Reading an antibody interface on a glutaredoxin family protein

Our target is a glutaredoxin family protein from Planctomycetia, or possibly one domain of it. The site we are looking at spans helices, a short stretch of strand and nearby loops, and it mixes hydrophobic side chains with several arginines. Our binder is an antibody Fv.

Here is the target: MNVVIYTRNGCHLCEDAEALVRAHGLTPRMVDVDADAALCEQFNTCVPVVEIDGKIRFRGRVEPVLLRRLLQASGR

And here is the starting design: VH: QVQLVQSGAEVKKPGSSVKVSCKASGGTYNIDISSWVRQAPGQGLEYLGYILPQLDIENYNEKFKGRVTITADKSTSTAYMELSSLRSEDTAVYYCAREFYNTVNPKAYVSVWGQGTMVTVSS VL: DVVMTQSPLSLPVTLGQPASISCRSSQSLLDGFGSNYLNWFQQRPGQSPRRLIYKASNRASGVPDRFSGSGSGTDFTLKISRVEAEDVGVYYCMQPLHGPWTFGQGTKLEIK

Predicted structure:
Amino acid sequence: MNVVIYTRNGCHLCEDAEALVRAHGLTPRMVDVDADAALCEQFNTCVPVVEIDGKIRFRGRVEPVLLRRLLQASGR
Amino acid sequence: QVQLVQSGAEVKKPGSSVKVSCKASGGTYNIDISSWVRQAPGQGLEYLGYILPQLDIENYNEKFKGRVTITADKSTSTAYMELSSLRSEDTAVYYCAREFYNTVNPKAYVSVWGQGTMVTVSS
Amino acid sequence: DVVMTQSPLSLPVTLGQPASISCRSSQSLLDGFGSNYLNWFQQRPGQSPRRLIYKASNRASGVPDRFSGSGSGTDFTLKISRVEAEDVGVYYCMQPLHGPWTFGQGTKLEIK
Repeated sequence: MNVVIYTRNGCHLCEDAEALVRAHGLTPRMVDVDADAALCEQFNTCVPVVEIDGKIRFRGRVEPVLLRRLLQASGR
Repeated sequence: QVQLVQSGAEVKKPGSSVKVSCKASGGTYNIDISSWVRQAPGQGLEYLGYILPQLDIENYNEKFKGRVTITADKSTSTAYMELSSLRSEDTAVYYCAREFYNTVNPKAYVSVWGQGTMVTVSS
Repeated sequence: DVVMTQSPLSLPVTLGQPASISCRSSQSLLDGFGSNYLNWFQQRPGQSPRRLIYKASNRASGVPDRFSGSGSGTDFTLKISRVEAEDVGVYYCMQPLHGPWTFGQGTKLEIK
């Protein structure tokens, strides 16, 4: 399972999303949107963005119950 | 406040299918999770599965995989559970148990059960 | 499947007295954040179940404070400090952490 978290420095919701994903035994790839003008334009004001297996699943707050339900449905 | 109304009781023959509806009204929410649980007469509770349409995901209890299909119609706030290849052992009250979240106001979380739908399977 | 075992299965109680129901799971219900994913439900005669306690110790909205939950890992307890006539019914523990979700067998609380 490939998890990417688009993040920004000083983003508490991004830190929460990373911690939550790691608590489920997953290792997310953290991508700083401010390090790339195209990413900054693509994600604009909306971090964190959590992509799982190439599909954006969360924008903003990652609710713990929703992540758990998504992972259960994928067999984890 | 959210109210749930399930479709009426059904009597079915073995081998047929049943589809139970669960309509929500009221409340302010942007995430809606619909779970289905059944209770055979005099017995405990048994989980069937759920649907989370906002993430386009479904999860089924392996015991029922292949016979149960859970769907939702977001425009009517209605969830459905269909059980096929009915047996007498499927005679039970079927409950929808739904959770409603507001990601802007997390304190507006609501968890509520429908009134139940009696499904009787007999020849 | 995670097996949920309740004790006792039948619980006659005198009005005004405390009641205690035990629930044990065959696997830990702790998640990676230290939350215990254990719910308690009440089903009054002829009614749908309703949630009393979530995450082991949190009272759901509208639940009287005479209901409390405790426990961690695999061992959990629901307590009613002073049983009232309206508390008659069947109580279920349930775990939503591991698929599939599973319930205990139920504990029938009745007034003696």

The structures and effects we discuss are all predictions from computation, and none has been checked at the bench. Numbering runs sequentially along each chain. Binder residues carry the label VH or VL, and unlabelled residues belong to the target.

At the start, VH Ile31, VH Ile33 and VH Leu52 gather around Leu66, VH Glu99 forms a salt bridge with Arg69, and VL reaches Ala23, Arg68 and Gln72, among others. We compare each variant with the best design so far, which we call the reference, and carry edits forward only when they improve on it.

1. VL P96Y is likely a setback. The proline's backbone hydrogen-bonds to Gln72, whereas the tyrosine variant cannot be placed on the target with confidence. A large ring may disturb this part of CDR-L3, but we have no reliable contacts to check that against.

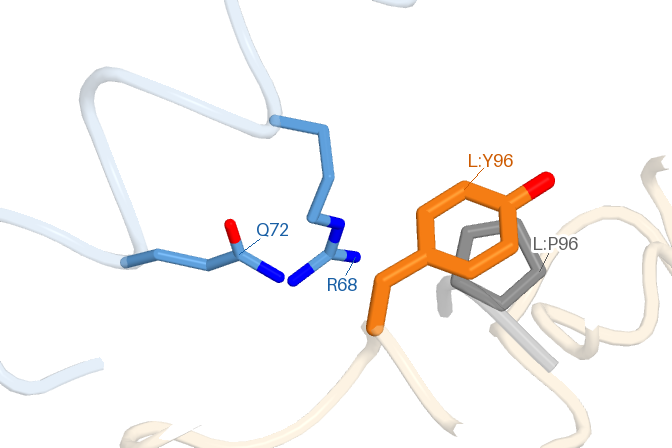
VL P96Y is shown with the old side chain in gray, the new one in orange, and the target's Arg68 and Gln72 in blue. Here and below, any dashes link polar atoms that lie close in one sampled model; a bond that most other predictions lack is treated as absent in the text.

2. If we introduce VH V104F and VL G32V, we expect much tighter binding. In CDR-H3, the old valine has no lasting contact, while phenylalanine lies against Cys46, Arg59 and Gly60. Next door, VH Thr103 gains a hydrogen bond to the Arg59 backbone, although some VH contacts with Arg69 and Ala73 go. VL position 32 only grazes Ala23 either way. The contacts change most around the ring, but we cannot separate the edits, and both enter the reference.

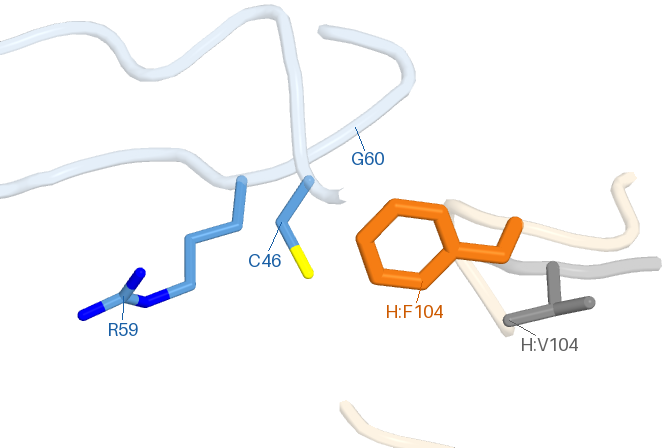
VH V104F appears with Cys46, Arg59 and Gly60, the old binder laid onto the new pose.

3. Predicted binding after VL L97Y is essentially unchanged. Leucine already rests against Arg68, and tyrosine keeps that contact while adding a backbone hydrogen bond to the same residue. The extra bond brings no evident benefit, so we keep leucine.

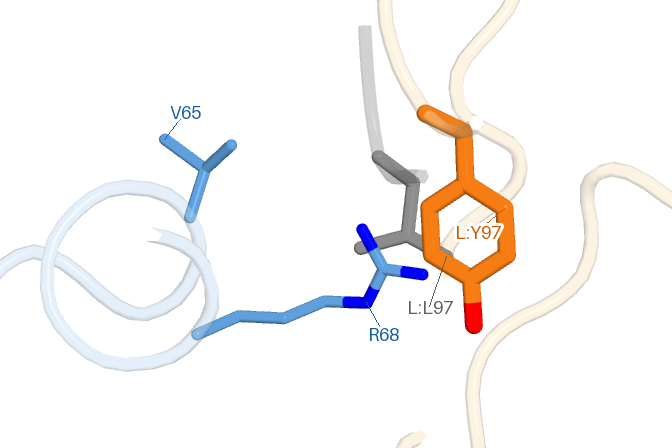
VL L97Y is shown beside Val65 and Arg68.

4. The modelled affinity of the VL G99L variant, set against the reference, comes out ahead. Glycine has no side chain to offer, while leucine reaches from CDR-L3 to Gln72. VL Leu97 also gains a backbone hydrogen bond to Gln72, and VH Tyr101 meets Val65. Leucine plausibly fills unused space beside the helix, and we carry it forward.

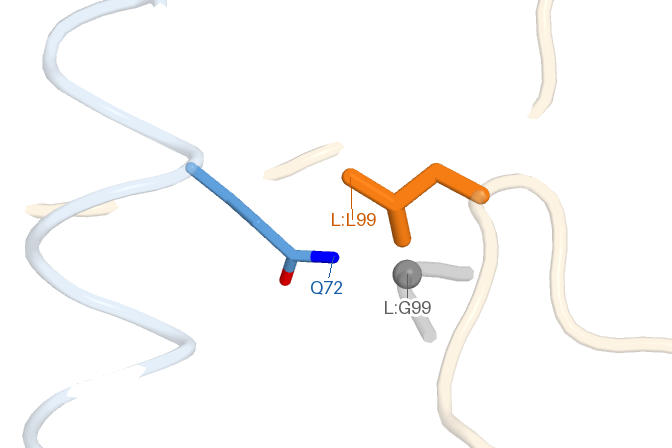
VL G99L is shown next to Gln72.

5. VH L55D is likely a major setback. This CDR-H2 leucine lies against Arg57 and Phe58 on the strand, with its backbone hydrogen-bonded to Arg57. With aspartate, no dependable pose emerges. You might expect an acid to suit a nearby arginine, but the position seems to need nonpolar bulk more.

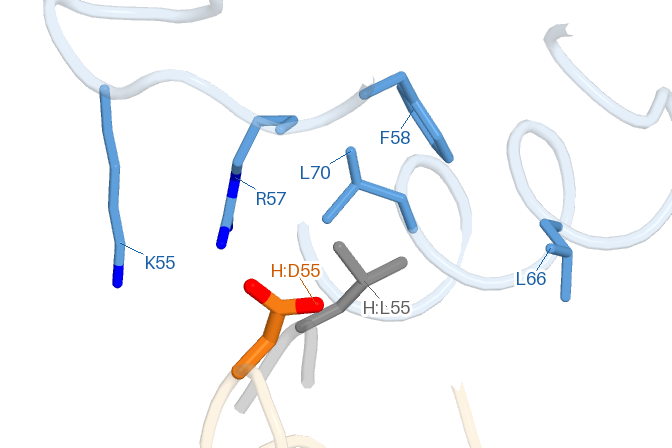
VH L55D, laid onto the earlier design's pose, appears with Lys55, Arg57, Phe58, Leu66 and Leu70.

6. If we introduce VL L99K, the prediction is much looser binding. Lysine gives up leucine's packing on Gln72 and finds no stable partner. The salt bridge from VL Asp31 to Arg68 also goes, along with contacts to His24 and Val65. A positive charge is probably unwelcome beside a helix carrying Arg68 and Arg69.

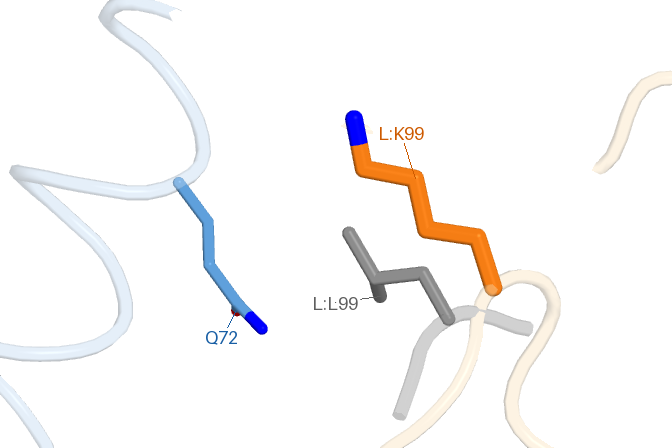
VL L99K is drawn with Gln72.

7. Computed binding after VH P106K and VL L97W is reduced. Tryptophan extends leucine's contacts to Pro64 and Val65, but lysine only brushes Arg61, where proline sits snugly. The bridge from VL Asp31 to Arg68 is lost too. Either edit could be responsible, and we see that added contacts need not make a better design.

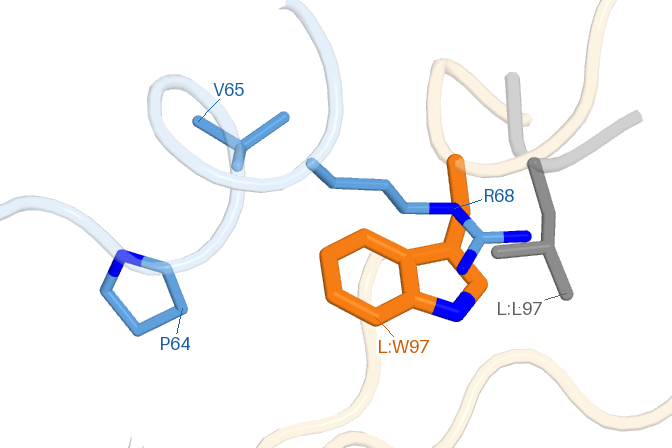
VL L97W is shown with Pro64, Val65 and Arg68.

8. With VH Y101R, VH F104A, VL L99V and VL W101Y together, predicted affinity comes out far behind. Arginine trades tyrosine's packing across Glu63, Val65 and Leu66 for a salt bridge to Glu63. Alanine lets go of Arg59 and Gly60, as does the neighbouring VH Thr103. In VL, valine scarcely reaches Gln72, and tyrosine swaps tryptophan's contact with Arg69 for a hydrogen bond to Gln72. The new polar bonds apparently cannot repay so much lost packing.

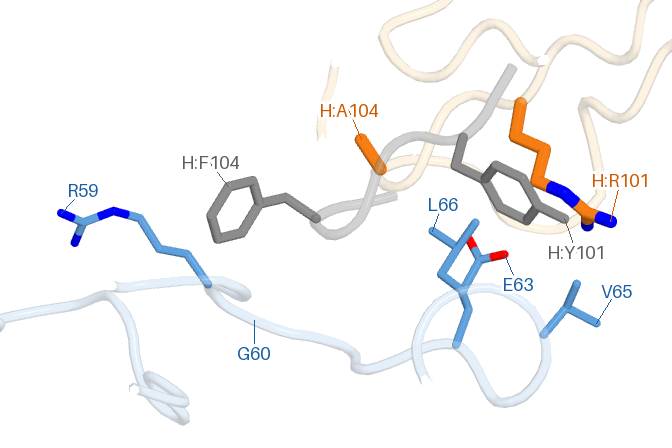
VH Y101R and VH F104A appear with Arg59, Gly60, Glu63, Val65 and Leu66.

9. VL Y37K is likely a large step back. Tyrosine covers Val65, which lysine hardly reaches. VH Tyr101 loses Val65 as well, and VL Pro96 loses its backbone hydrogen bond to Arg69. We can infer that a flexible, charged chain is a poor substitute for a ring over this hydrophobic spot.

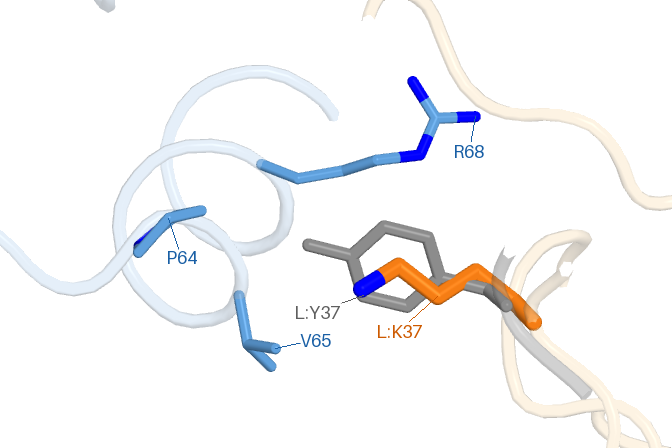
VL Y37K is drawn beside Pro64, Val65 and Arg68.

10. If we combine VH L55W with VL D31Y, Y37H and P96W, we expect looser binding. VH Trp55 adds Leu66 and Leu70 to its packing but lacks the backbone bond to Arg57. VL Tyr31 replaces the Arg68 salt bridge with packing and bonds to His24. VL His37 leaves Val65, while VL Trp96 picks it up and drops the bond to Arg69. With so many trades, no single edit can take the blame.

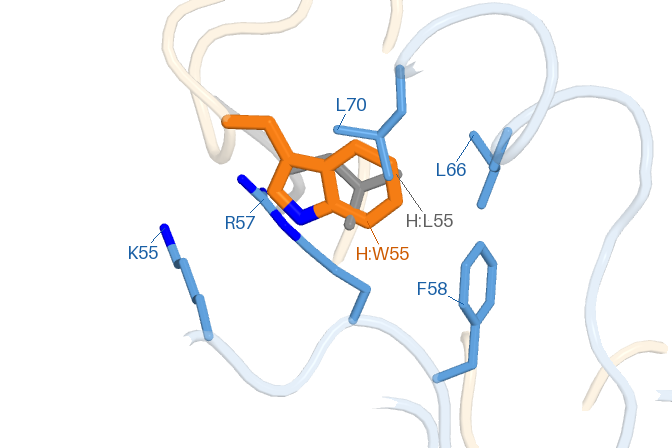
VH L55W is shown among Lys55, Arg57, Phe58, Leu66 and Leu70.

11. Predicted binding after VL F33D is improved. In CDR-L1, phenylalanine lies against Ala19, Leu20 and Ala23, whereas aspartate sits against Pro64. Elsewhere, VH Tyr101 loses Val65. These contacts do not explain the gain, although a negative charge may suit such an arginine-rich site. The aspartate joins the reference.

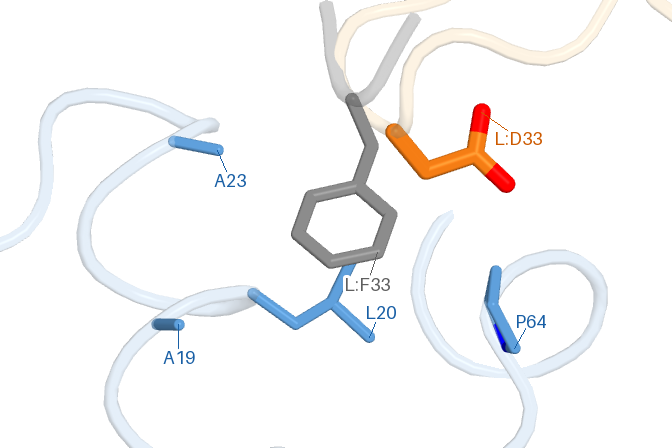
VL F33D appears with Ala19, Leu20, Ala23 and Pro64.

12. The computed affinity of the variant with VH L52A, VH F104N, VH K107D and VL D31Y falls far behind the reference. Alanine loses a light touch on Leu66 and Arg69, and asparagine merely skims Arg59, where phenylalanine covers both Arg59 and Gly60. VH position 107 has no lasting contact either way. VL Tyr31 again gives up the salt bridge while meeting His24 and Arg68. Losing the CDR-H3 ring is a plausible cause, though it is not isolated here.

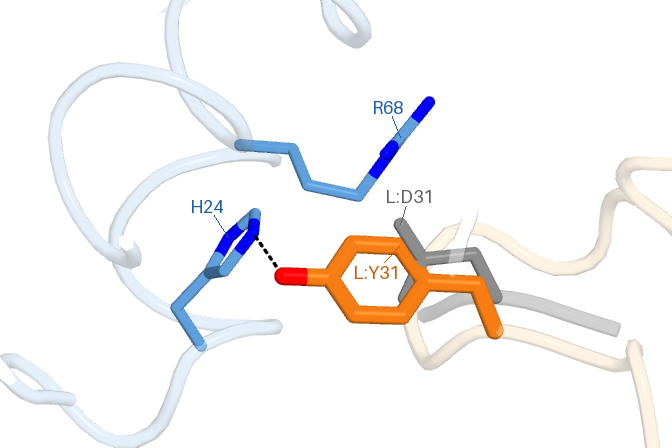
VL D31Y is shown with His24 and Arg68.

13. The combination of VH L55F, VH Y101F, VL P96H and VL W101I is likely an improvement. VH Phe55 keeps leucine's contacts, including the backbone bond to Arg57, and extends to Leu66 and Leu70. VH Phe101 adds Val65 to Glu63 and Leu66. VL His96 preserves the backbone bond to Arg69, while VL Ile101 largely withdraws from that arginine. Fuller coverage of the hydrophobic patch may explain the result, and we carry the edits forward as a group.

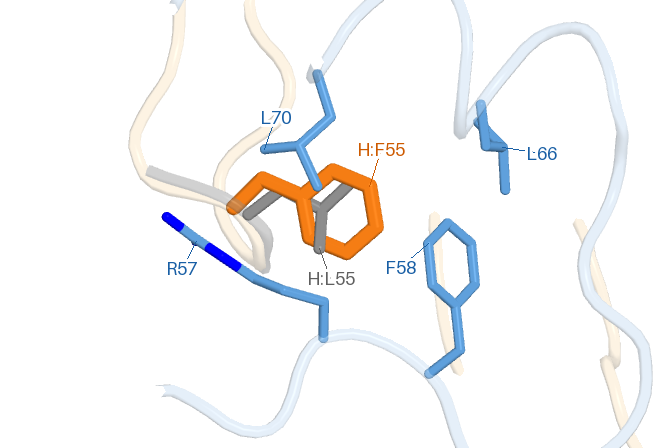
VH L55F is drawn with Arg57, Phe58, Leu66 and Leu70.

14. If we introduce VH F101N, what we see in the model is much looser binding. The ring spans Glu63, Val65 and Leu66, but asparagine makes only glancing contact with Glu63. VL Leu97 also loses its packing on Arg68. This edit comes alone, so we have good reason to think the position needs a broad nonpolar side chain.

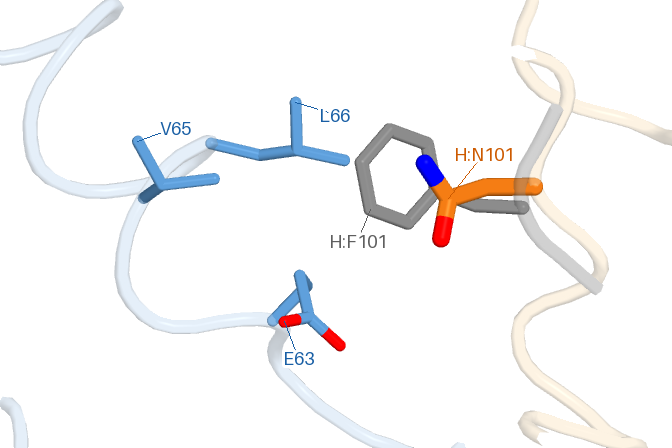
VH F101N appears beside Glu63, Val65 and Leu66.

15. Modelled binding after VL D31G is about the same. The salt bridge to Arg68 disappears, but VL Tyr37 now leans on that arginine and the backbone of VL His96 bonds to it. Either these contacts compensate or the bridge contributes little, as is common for charge pairs near water. The reference keeps aspartate.

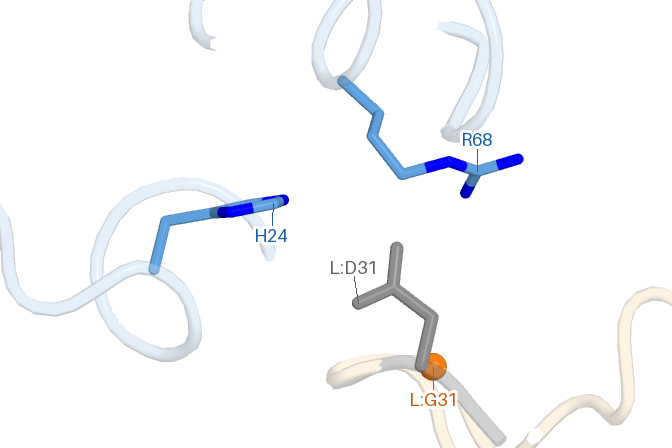
VL D31G is shown next to His24 and Arg68.

16. The predicted affinity of the VL V32I variant comes out even with the reference. Both side chains rest on Ala23 and His24. The extra carbon finds no new partner, and valine stays.

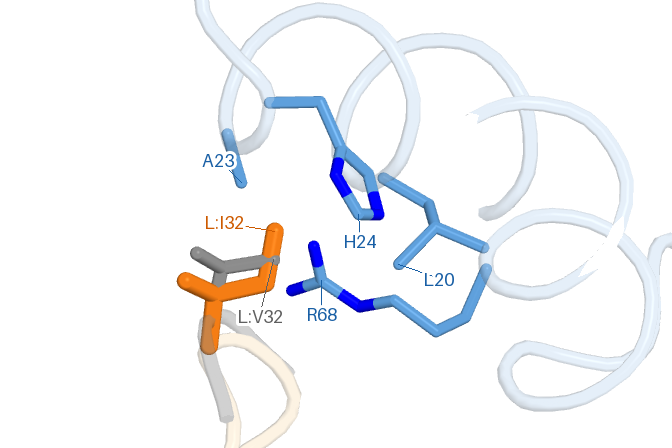
VL V32I is drawn with Leu20, Ala23, His24 and Arg68.

17. Pairing VH F55L with VL L99Y is likely a setback. VH Leu55 holds on to Arg57 and Phe58 but falls short of Leu66 and Leu70. VL Tyr99 keeps Gln72 and adds packing and a hydrogen bond with Arg69. The result fits a preference for phenylalanine at VH position 55, although the tyrosine may carry its own cost.

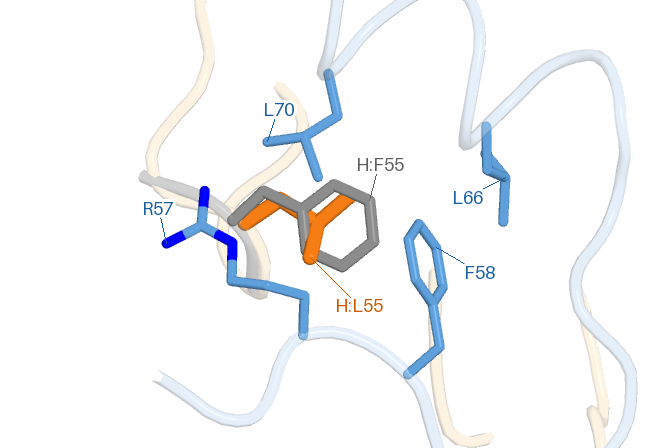
VH F55L appears with Arg57, Phe58, Leu66 and Leu70.

18. If we introduce VH F55R, we expect far looser binding. Arginine hydrogen-bonds to the Arg57 backbone, but it abandons Phe58, Leu66 and Leu70 and brings its positive charge close to that of Arg57. VH Ile57 also loses Arg69. Lost hydrophobic packing and charge repulsion probably act together.

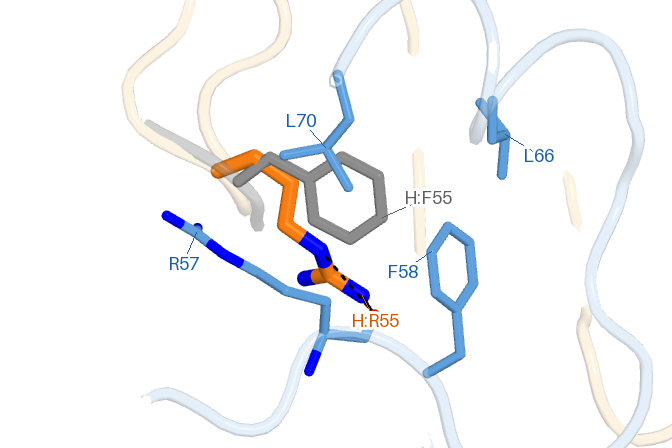
VH F55R is shown beside Arg57, Phe58, Leu66 and Leu70.

Our best design overall is therefore variant 13, which has a confidently modelled interface and is predicted to be far better than the start. It carries L55F, Y101F and V104F in VH, and G32V, F33D, P96H, G99L and W101I in VL.

Here is its sequence: VH: QVQLVQSGAEVKKPGSSVKVSCKASGGTYNIDISSWVRQAPGQGLEYLGYILPQFDIENYNEKFKGRVTITADKSTSTAYMELSSLRSEDTAVYYCAREFFNTFNPKAYVSVWGQGTMVTVSS VL: DVVMTQSPLSLPVTLGQPASISCRSSQSLLDVDGSNYLNWFQQRPGQSPRRLIYKASNRASGVPDRFSGSGSGTDFTLKISRVEAEDVGVYYCMQHLHLPITFGQGTKLEIK

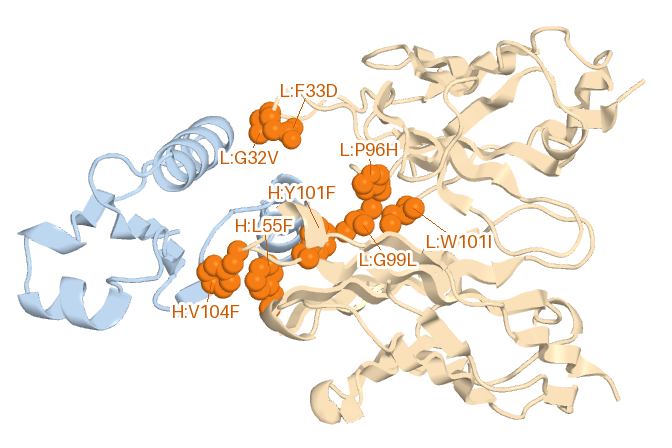
The whole final complex shows the target in pale blue and the binder in pale orange, with side chains that differ from the start as orange spheres.

So what does this target want from a binder? The predictions favor aromatic packing from VH. Phenylalanine at VH position 55 links the strand at Arg57 and Phe58 to the helix at Leu66 and Leu70, while keeping a backbone hydrogen bond. Another at VH position 101 covers Glu63, Val65 and Leu66. A third at VH position 104 covers Arg59 and Gly60, though its support comes only from combined edits. Beside it, VH Thr103 bonds to the target's backbone and VH Pro106 rests on Arg61.

From VL, the predictions favor tyrosine at position 37 over Val65, leucine at position 99 against Gln72, and aspartate in place of phenylalanine at position 33. There is some latitude at VL positions 31, 32 and 97, where glycine, isoleucine and tyrosine, respectively, make little computed difference.

They argue against charge of either sign at VH position 55, lysine at VL positions 37 and 99, tyrosine at VL position 96, and small or polar replacements for the CDR-H3 rings. For all its arginines, this site is predicted to reward well-fitted nonpolar side chains more reliably than an extra salt bridge or hydrogen bond.